# Tuning a minibinder against an ABC transporter ATP-binding protein

The binder covers a mixed surface of helix, strand and loop on an ABC transporter ATP-binding protein from Bacteroidota. Aromatic and aliphatic side chains form a hydrophobic patch, bordered by polar and charged groups. All structures and binding outcomes here are computer predictions, not measurements.

Target sequence: MINSLRLDSVDLSFGKNKILSNVNFTCNTGEILAIFGRNGSGKSTLLKIMFGTLKPNKIEFYINNGKIEKISTKNKLIAYLPQASFLPKDITVRRIISMYFSDGETQDKIFYSPLINKIENQRLGTLSLGEQKYLEFLLIINLNHPFILLDEPFAMIEPLYIESIKDILTKYKNDKGIIITDHYYRDVFEIANKKIIIKDGTSYEILNLNELCDYGYIPLKKN

Starting binder, 64 residues: MEEYRELSLEEFKEAFLEAYKKGEDFYEAYMYFANSEDEEKEKEAKKLMIELVEKKDEELEKLR

Folding the sequences together gives this model.
């Protein structure tokens, strides 16, 4: 099934501090949209608004050409990997997987993912931050939502896990629209078909790595 | 209304447990509260998840 997601506009201010003012883009089934921006540019805020945990001042948001009048997680349209860890620490990896998924097919996909067999009997609180993020990613990407929002999935991740995440994203985009933010811009550029950058509350389409420098995302290199 | 953002802690607890009893995916309720930026809601969501796992284990042992 082909699904479409379109954000025509979003406005958000915290008091006098304008965070988002002119952001627009689309993301369809089979696409990976990368959203770049420096810390404090509103990337995480935008994902929270799209997921529905933060209410914007104004939004024009459409899924399959139907206007989203209430941004609500009850619609089961959007799954979200937050930047911060979201799982309780006093539960084992094996148990959280079976709590999330009752079906053997989905559980097998996760249990046979790289490194899971080494940590499956550990409690989440004993995992490295990278292991915890990797597990959280695996849980979110295997949900049946047509759209997936990923806030820094590569953060604190060891190189082996990064390649696993890239492989999974490339495979799973066939059934999903994926929106990703991350500071690992080379890895993100490799997998993304569409790219935007947010600067001063406004989104701009970009095509190549040079434009990250032009918008001040990557500093100029000095000799 | 139907948005988890507007629920009280008690309303959330009821919605979470109801979804679990029906065998439905509780993801929506959990993630909304666990990422609400309200410390009490986040703490309660994590506590409820652990309690459900412990309750499930007890029920499985009764069937043995």
């Amino acid at each position: 099934m082909i699904n479409s997601l379109r954000l025509d506009s979003v406005d958000l201010s915290f008091g006098k501090n304008k965070i988002l003012s002119n952001v627009n883009f689309t993301c369809n089934t089979g696409e990976i949209l990368a959203i770049f921006g420096r810390n404090g540019s509103g990337k995480s805020t935008l994902l929270k608004i799209m997921f529905g945990t933060l209410k914007p001042n104004k939004i024009e948001f459409y899924i399959n050409n139907g206007k989203i009048e209430k941004i609500s997680t009850k619609n089961k349209l959007i799954a979200y990997l937050p930047q911060a860890s979201f799982l309780p620490k006093d539960i084992t990896v094996r148990r959280i997987i079976s709590m999330y998924f009752s079906d053997g097919e989905t559980q097998d996909k996760i249990f046979y993912s790289p490194l899971i067999n080494k940590i499956e009997n550990q409690r989440l609180g004993t995992l490295s931050l990278g292991e915890q993020k990797y597990l959280e990613f695996l849980l979110i990407i295997n949900l049946n939502h047509p759209f997936i929002l990923l806030d820094e999935p590569f953060a604190m991740i060891e190189p082996l896990y990064i390649e696993s995440i890239k492989d999974i994203l490339t495979k799973y985009k066939n059934d999903k629209g994926i929106i990703i933010t991350d500071h690992y811009y080379r890895d993100v550029f490799e997998i993304a078909n569409k790219k935007i950058i947010i600067k001063d509350g406004t989104s701009y389409e970009i095509l190549n790595l040079n434009e990250l420098c032009d918008y001040g995302y990557i500093p100029l290199k000095k000799n | 209304m139907e948005e988890y953002r507007e629920l009280s802690l008690e309303e959330f607890k009821e919605a979470f447990l109801e979804a679990y009893k029906k065998g439905e995916d509780f993801y929506e309720a959990y993630m909304y509260f666990a990422n609400s930026e309200d410390e009490e809601k986040e703490k309660e969501a994590k506590k409820l998840m652990i309690e459900l796992v412990e309750k499930k284990d007890e029920e499985l042992e009764k069937l043995r």

Each step makes replacements in the binder and is compared with the template, the best design so far.

## The helices over the hydrophobic patch

Step 1. Binder I50, in helix 3, rests against target P88. What does I50V do?

Prediction: The replacement is tolerated but not kept. Valine still reaches P88 and also meets target I91, so a smaller branched side chain seems sufficient.

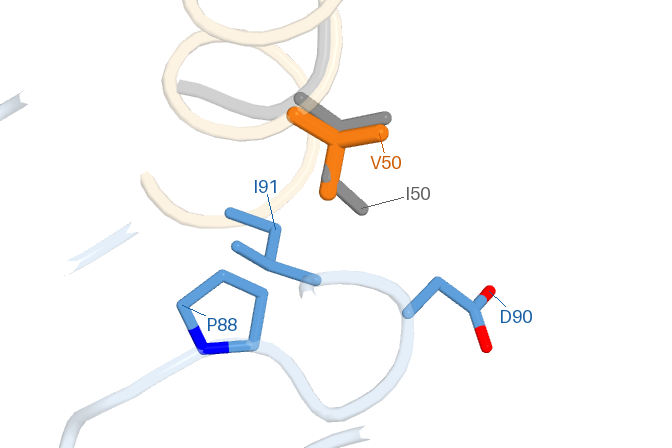
I50V near target P88, D90 and I91, with the old side chain gray, the new one orange and target residues blue. Dashes in these pictures mark polar contacts in a single prediction; a bond that most other predictions lack is treated as absent in the text.

Step 2. In helix 2, F26 touches target M99, and M31 touches target F51, P82 and F86. In helix 4, D57 pairs with target R95. How does F26V/M31E/D57E fare?

Prediction: The modelled interaction gets weaker, so the template stands. V26 loses contact, E31 trades its packing for a hydrogen bond to target Y100, and E57 keeps the salt bridge. Lost hydrophobic contact is a plausible cause, though no replacement is tested alone.

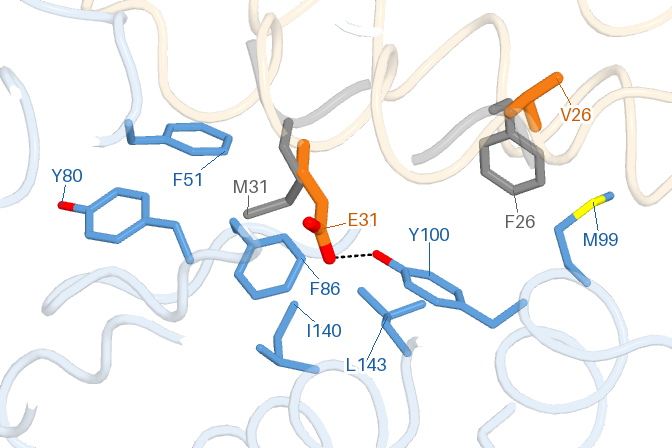
M31E and F26V with target F51, F86, M99 and Y100.

Step 3. K46, in helix 3, lies along target L87 and P88. What follows from K46V?

Prediction: It is expected to hurt and is dropped. Valine retains only P88. Lysine's reach or its charged tip may matter here.

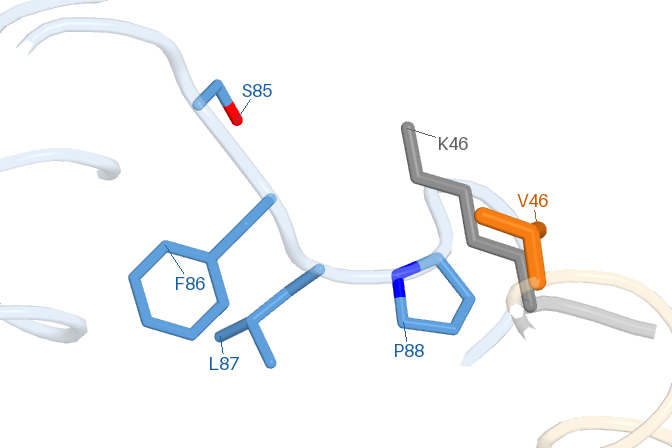
K46V beside target F86, L87 and P88.

Step 4. N35, in helix 2, contacts target P82. What is the effect of N35D?

Prediction: It is damaging in the model and is discarded, despite a salt bridge to target K48, a hydrogen bond to T53 and contact with Y80. Shedding water from a charge beside hydrophobic residues may cost more than these bonds return.

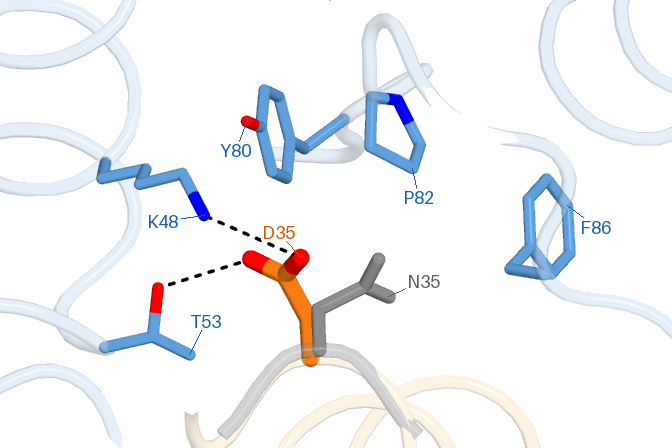
N35D among target K48, T53, Y80 and P82.

Step 5. V53, in helix 3, sits against target I91, R95 and M99. What about V53A?

Prediction: V53A is predicted to be advantageous and joins the template. Alanine keeps I91 and M99, and its backbone hydrogen-bonds to R95. Although binder K46 and L52 lose some contact, the smaller side chain may let the helix settle more comfortably.

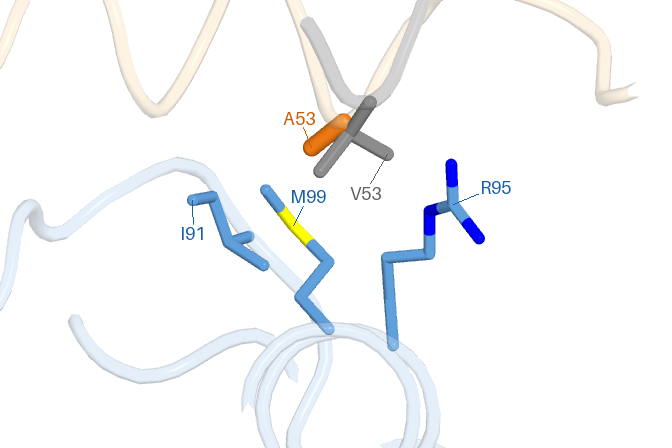
V53A facing target I91, R95 and M99.

## The polar rim

Step 6. E3, in the N-terminal loop, leans on target K70. Does E3D matter?

Prediction: It is predicted to be harmless, and the template is unchanged. Aspartate only grazes target K70 and I71, suggesting that the original contact contributes little.

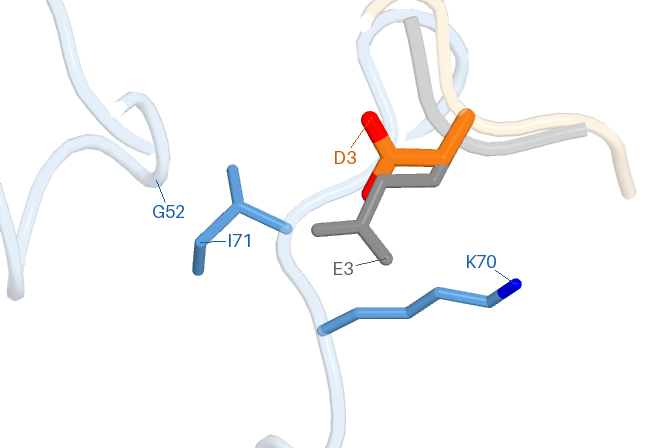
E3D near target G52, K70 and I71.

Step 7. E28, in helix 2, touches target T73 and hydrogen-bonds to H145. What happens with E28G?

Prediction: The modelled interaction weakens, and E28 stays. The H145 bond disappears, and binder Y4 also leaves T73. Losing that bond could explain the result, as could glycine's tendency to loosen helices.

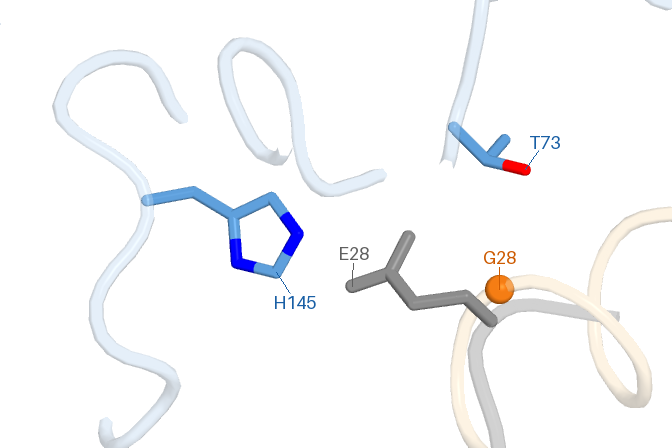
E28G with target T73 and H145.

Step 8. A29, in helix 2, only brushes target T73. How does A29Y compare?

Prediction: It makes little difference and is not adopted. Tyrosine contacts and hydrogen-bonds to T73, but binder E37 loses its salt bridge to target K48. Extra contact at this edge seems to add little.

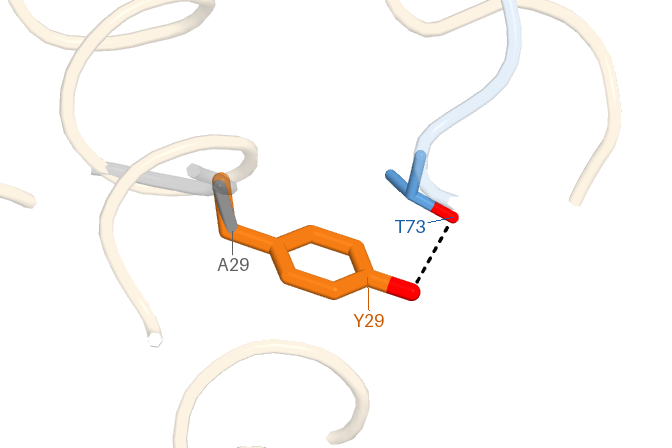
A29Y next to target T73.

Step 9. Returning to E28, with its links to target T73 and H145, what does E28N do?

Prediction: It is predicted to be tolerated, without displacing the template. Asparagine keeps the H145 bond, adds bonds to target N75 and the I78 backbone, and touches F51, while binder E3, Y4 and D25 lose contacts. Hydrogen bonding appears to matter more than charge at this position.

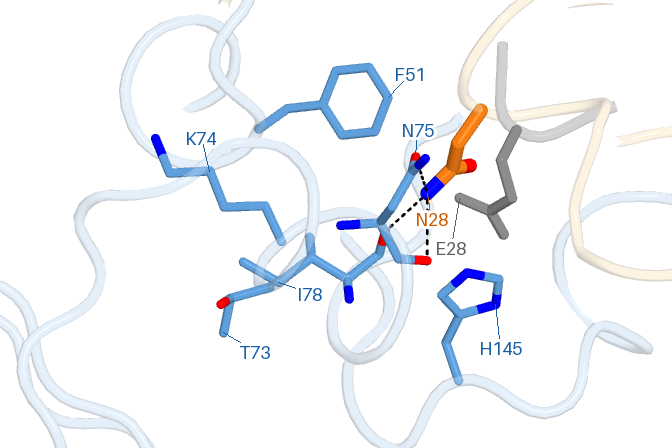
E28N among target F51, N75, I78 and H145.

Step 10. E37, in the loop after helix 2, forms a salt bridge with target K48. What comes of E37D?

Prediction: The modelled interaction is about the same, and E37 remains. The shorter aspartate makes no lasting contact, so this bridge looks dispensable.

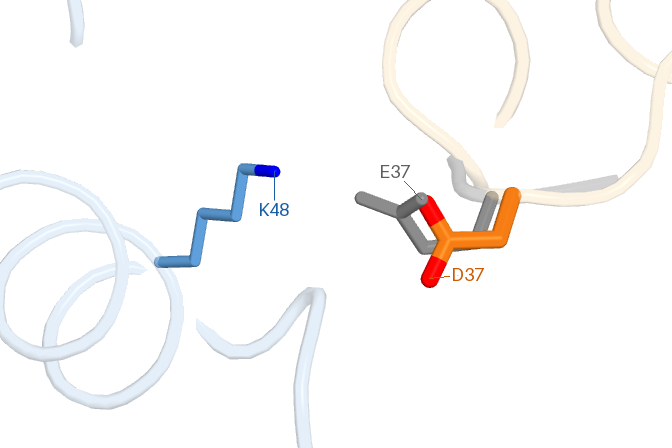
E37D and target K48.

## The face of helix 2

Step 11. Y27 lies against target Y100, L143 and H145. How does Y27I fare?

Prediction: It is expected to help and is carried forward. Isoleucine keeps only Y100, but binder M31 now reaches Y100 too, and K46 gains target F86 and L87. Some other contacts fade, including binder F26 with target M99. Removing the ring may allow a better overall fit.

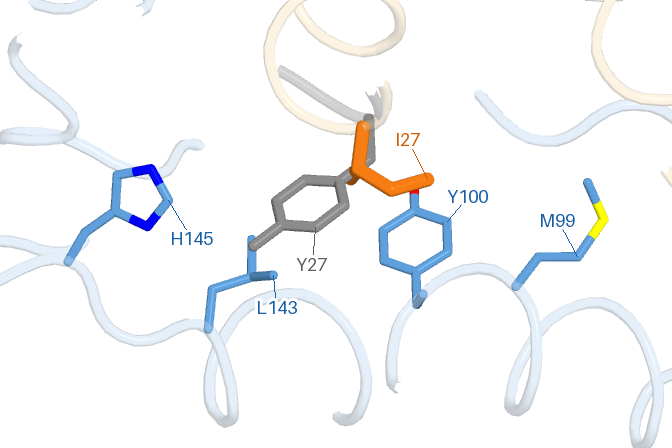
Y27I with target M99, Y100, L143 and H145.

Step 12. N35 now nestles against target Y80 and P82. What does N35F bring?

Prediction: The modelled interaction gets much weaker, and the replacement is rejected. Phenylalanine adds target F86, while binder E3, Y32 and K46 lose contacts. The ring may be too bulky. Taken with N35D, this suggests a site suited to a small, neutral side chain.

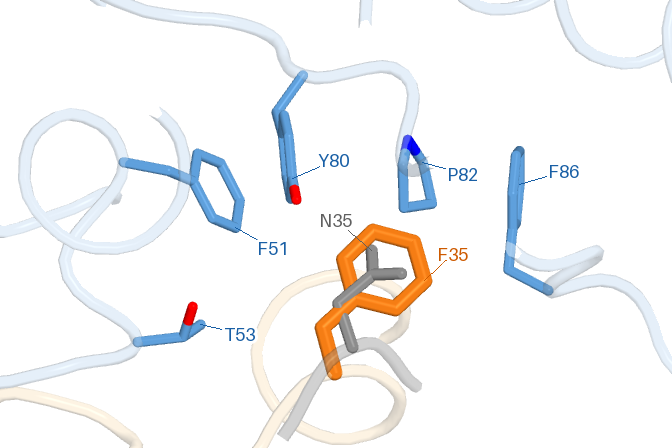
N35F among target F51, Y80, P82 and F86.

## The N-terminal loop and the helical contacts

Step 13. Loop residue R5 hydrogen-bonds to the backbone of target G52. In helix 2, F33 has no persistent target contact, and A34 skims target F86. What does R5Y/F33M/A34V do?

Prediction: The set is predicted to be helpful and enters the template. Y5 lies across target G52, K70, I71 and T73, bonding to the I71 backbone. V34 meets F86, while M33 stays out of contact. Binder M1 and E3 also gain contacts. A better-seated loop and added hydrophobic packing could both contribute, but the credit cannot be divided.

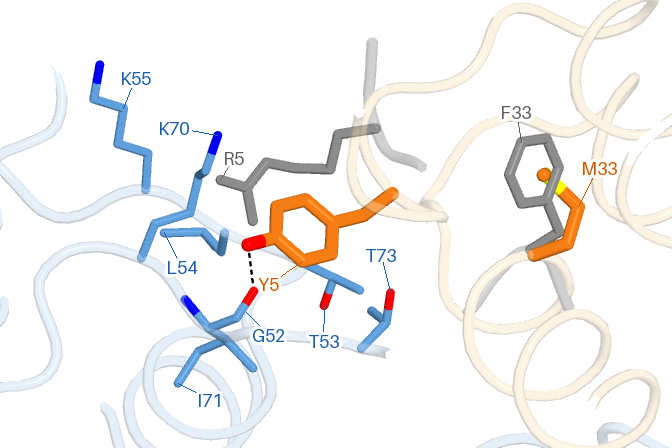
R5Y and F33M with target G52, K70, I71 and T73.

Step 14. D25, in helix 2, forms a salt bridge with target K76. What is the result of D25S?

Prediction: It is predicted to be harmful, so D25 is retained. Serine hardly reaches K76, and binder M1 and E3 lose their new contacts. Since the bridge also vanished harmlessly with E28N, its loss may not be the whole explanation.

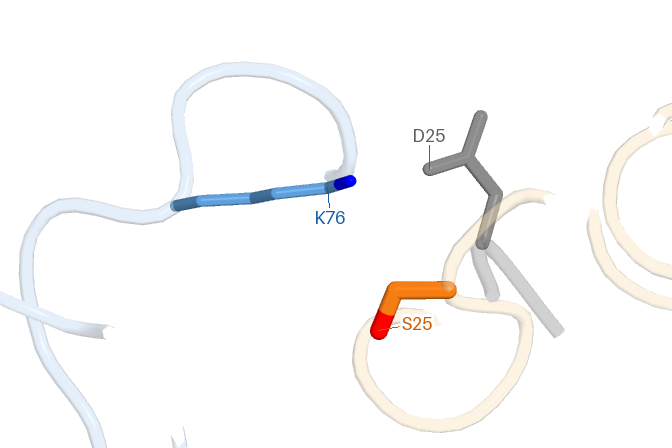
D25S beside target K76.

Step 15. E28 touches target K76 and bonds to H145, while N35 contacts target F51, Y80 and P82. E54, in helix 3, sits near the like charge of target D90. How does E28P/N35F/E54D perform?

Prediction: It is expected to hurt greatly and is set aside. P28 loses the H145 bond, F35 adds target F86, and D54 no longer approaches D90. N35F was very damaging alone in the model and may suffice to explain this, though proline could also distort the helix.

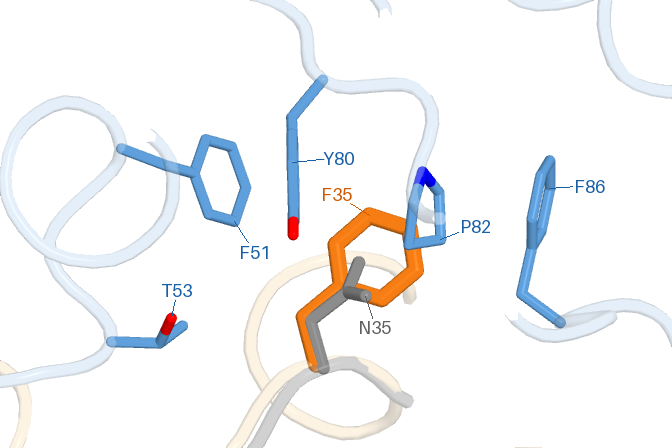
N35F with target F51, T53, Y80, P82 and F86.

Step 16. K46 now runs along target F86, L87 and P88. What does K46M change?

Prediction: The modelled interaction gets weaker, so lysine stays. Methionine touches the same residues, so local packing does not explain the result, although binder E3 and E6 lose contacts elsewhere. With valine also disfavored, the positive charge may matter.

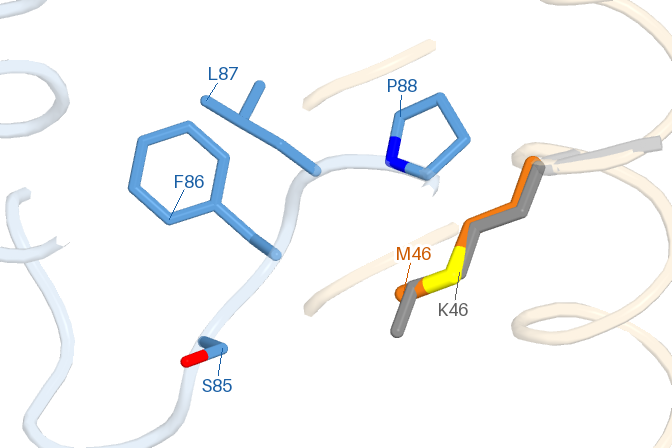
K46M along target F86, L87 and P88.

## What this target wants

The best design carries R5Y/Y27I/F33M/A34V/V53A. It is predicted to bind far better than the start, with a confidently modelled interface.

Final sequence: MEEYYELSLEEFKEAFLEAYKKGEDFIEAYMYMVNSEDEEKEKEAKKLMIELAEKKDEELEKLR

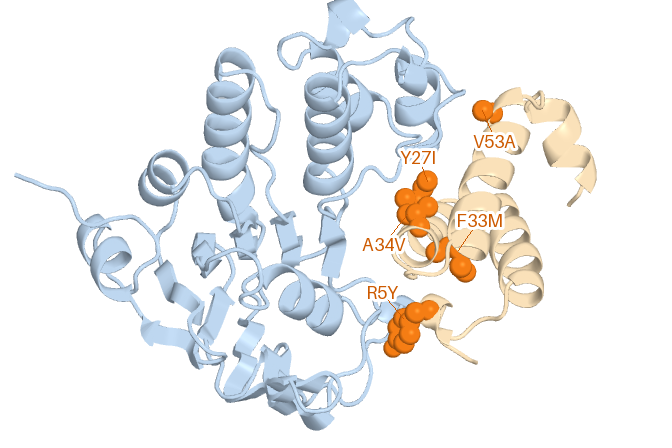
The final complex, with the target pale blue, the binder pale orange and side chains that differ from the start as orange spheres.

The predictions favor moderately sized hydrophobic side chains over the target's patch: binder I27 at Y100, M31 among F86, Y100 and I140, isoleucine or valine at position 50 by P88, and a small A53 against I91, R95 and M99. Binder Y5 along target K70 to T73 and V34 at F86 are favored as part of a set with M33.

Among polar positions, they favor a small, neutral N35 by target Y80 and P82, lysine at 46 along F86 to P88, a hydrogen-bond partner for H145 at 28, and aspartate at 25 facing K76. Binder positions 3, 29 and 37 tolerate the changes tried.

They argue against an acid or a bulky ring at 35, glycine at 28, serine at 25, valine or methionine at 46, and F26V/M31E/D57E as a group. Across these steps, predicted binding seems to follow fit more closely than the amount of contact.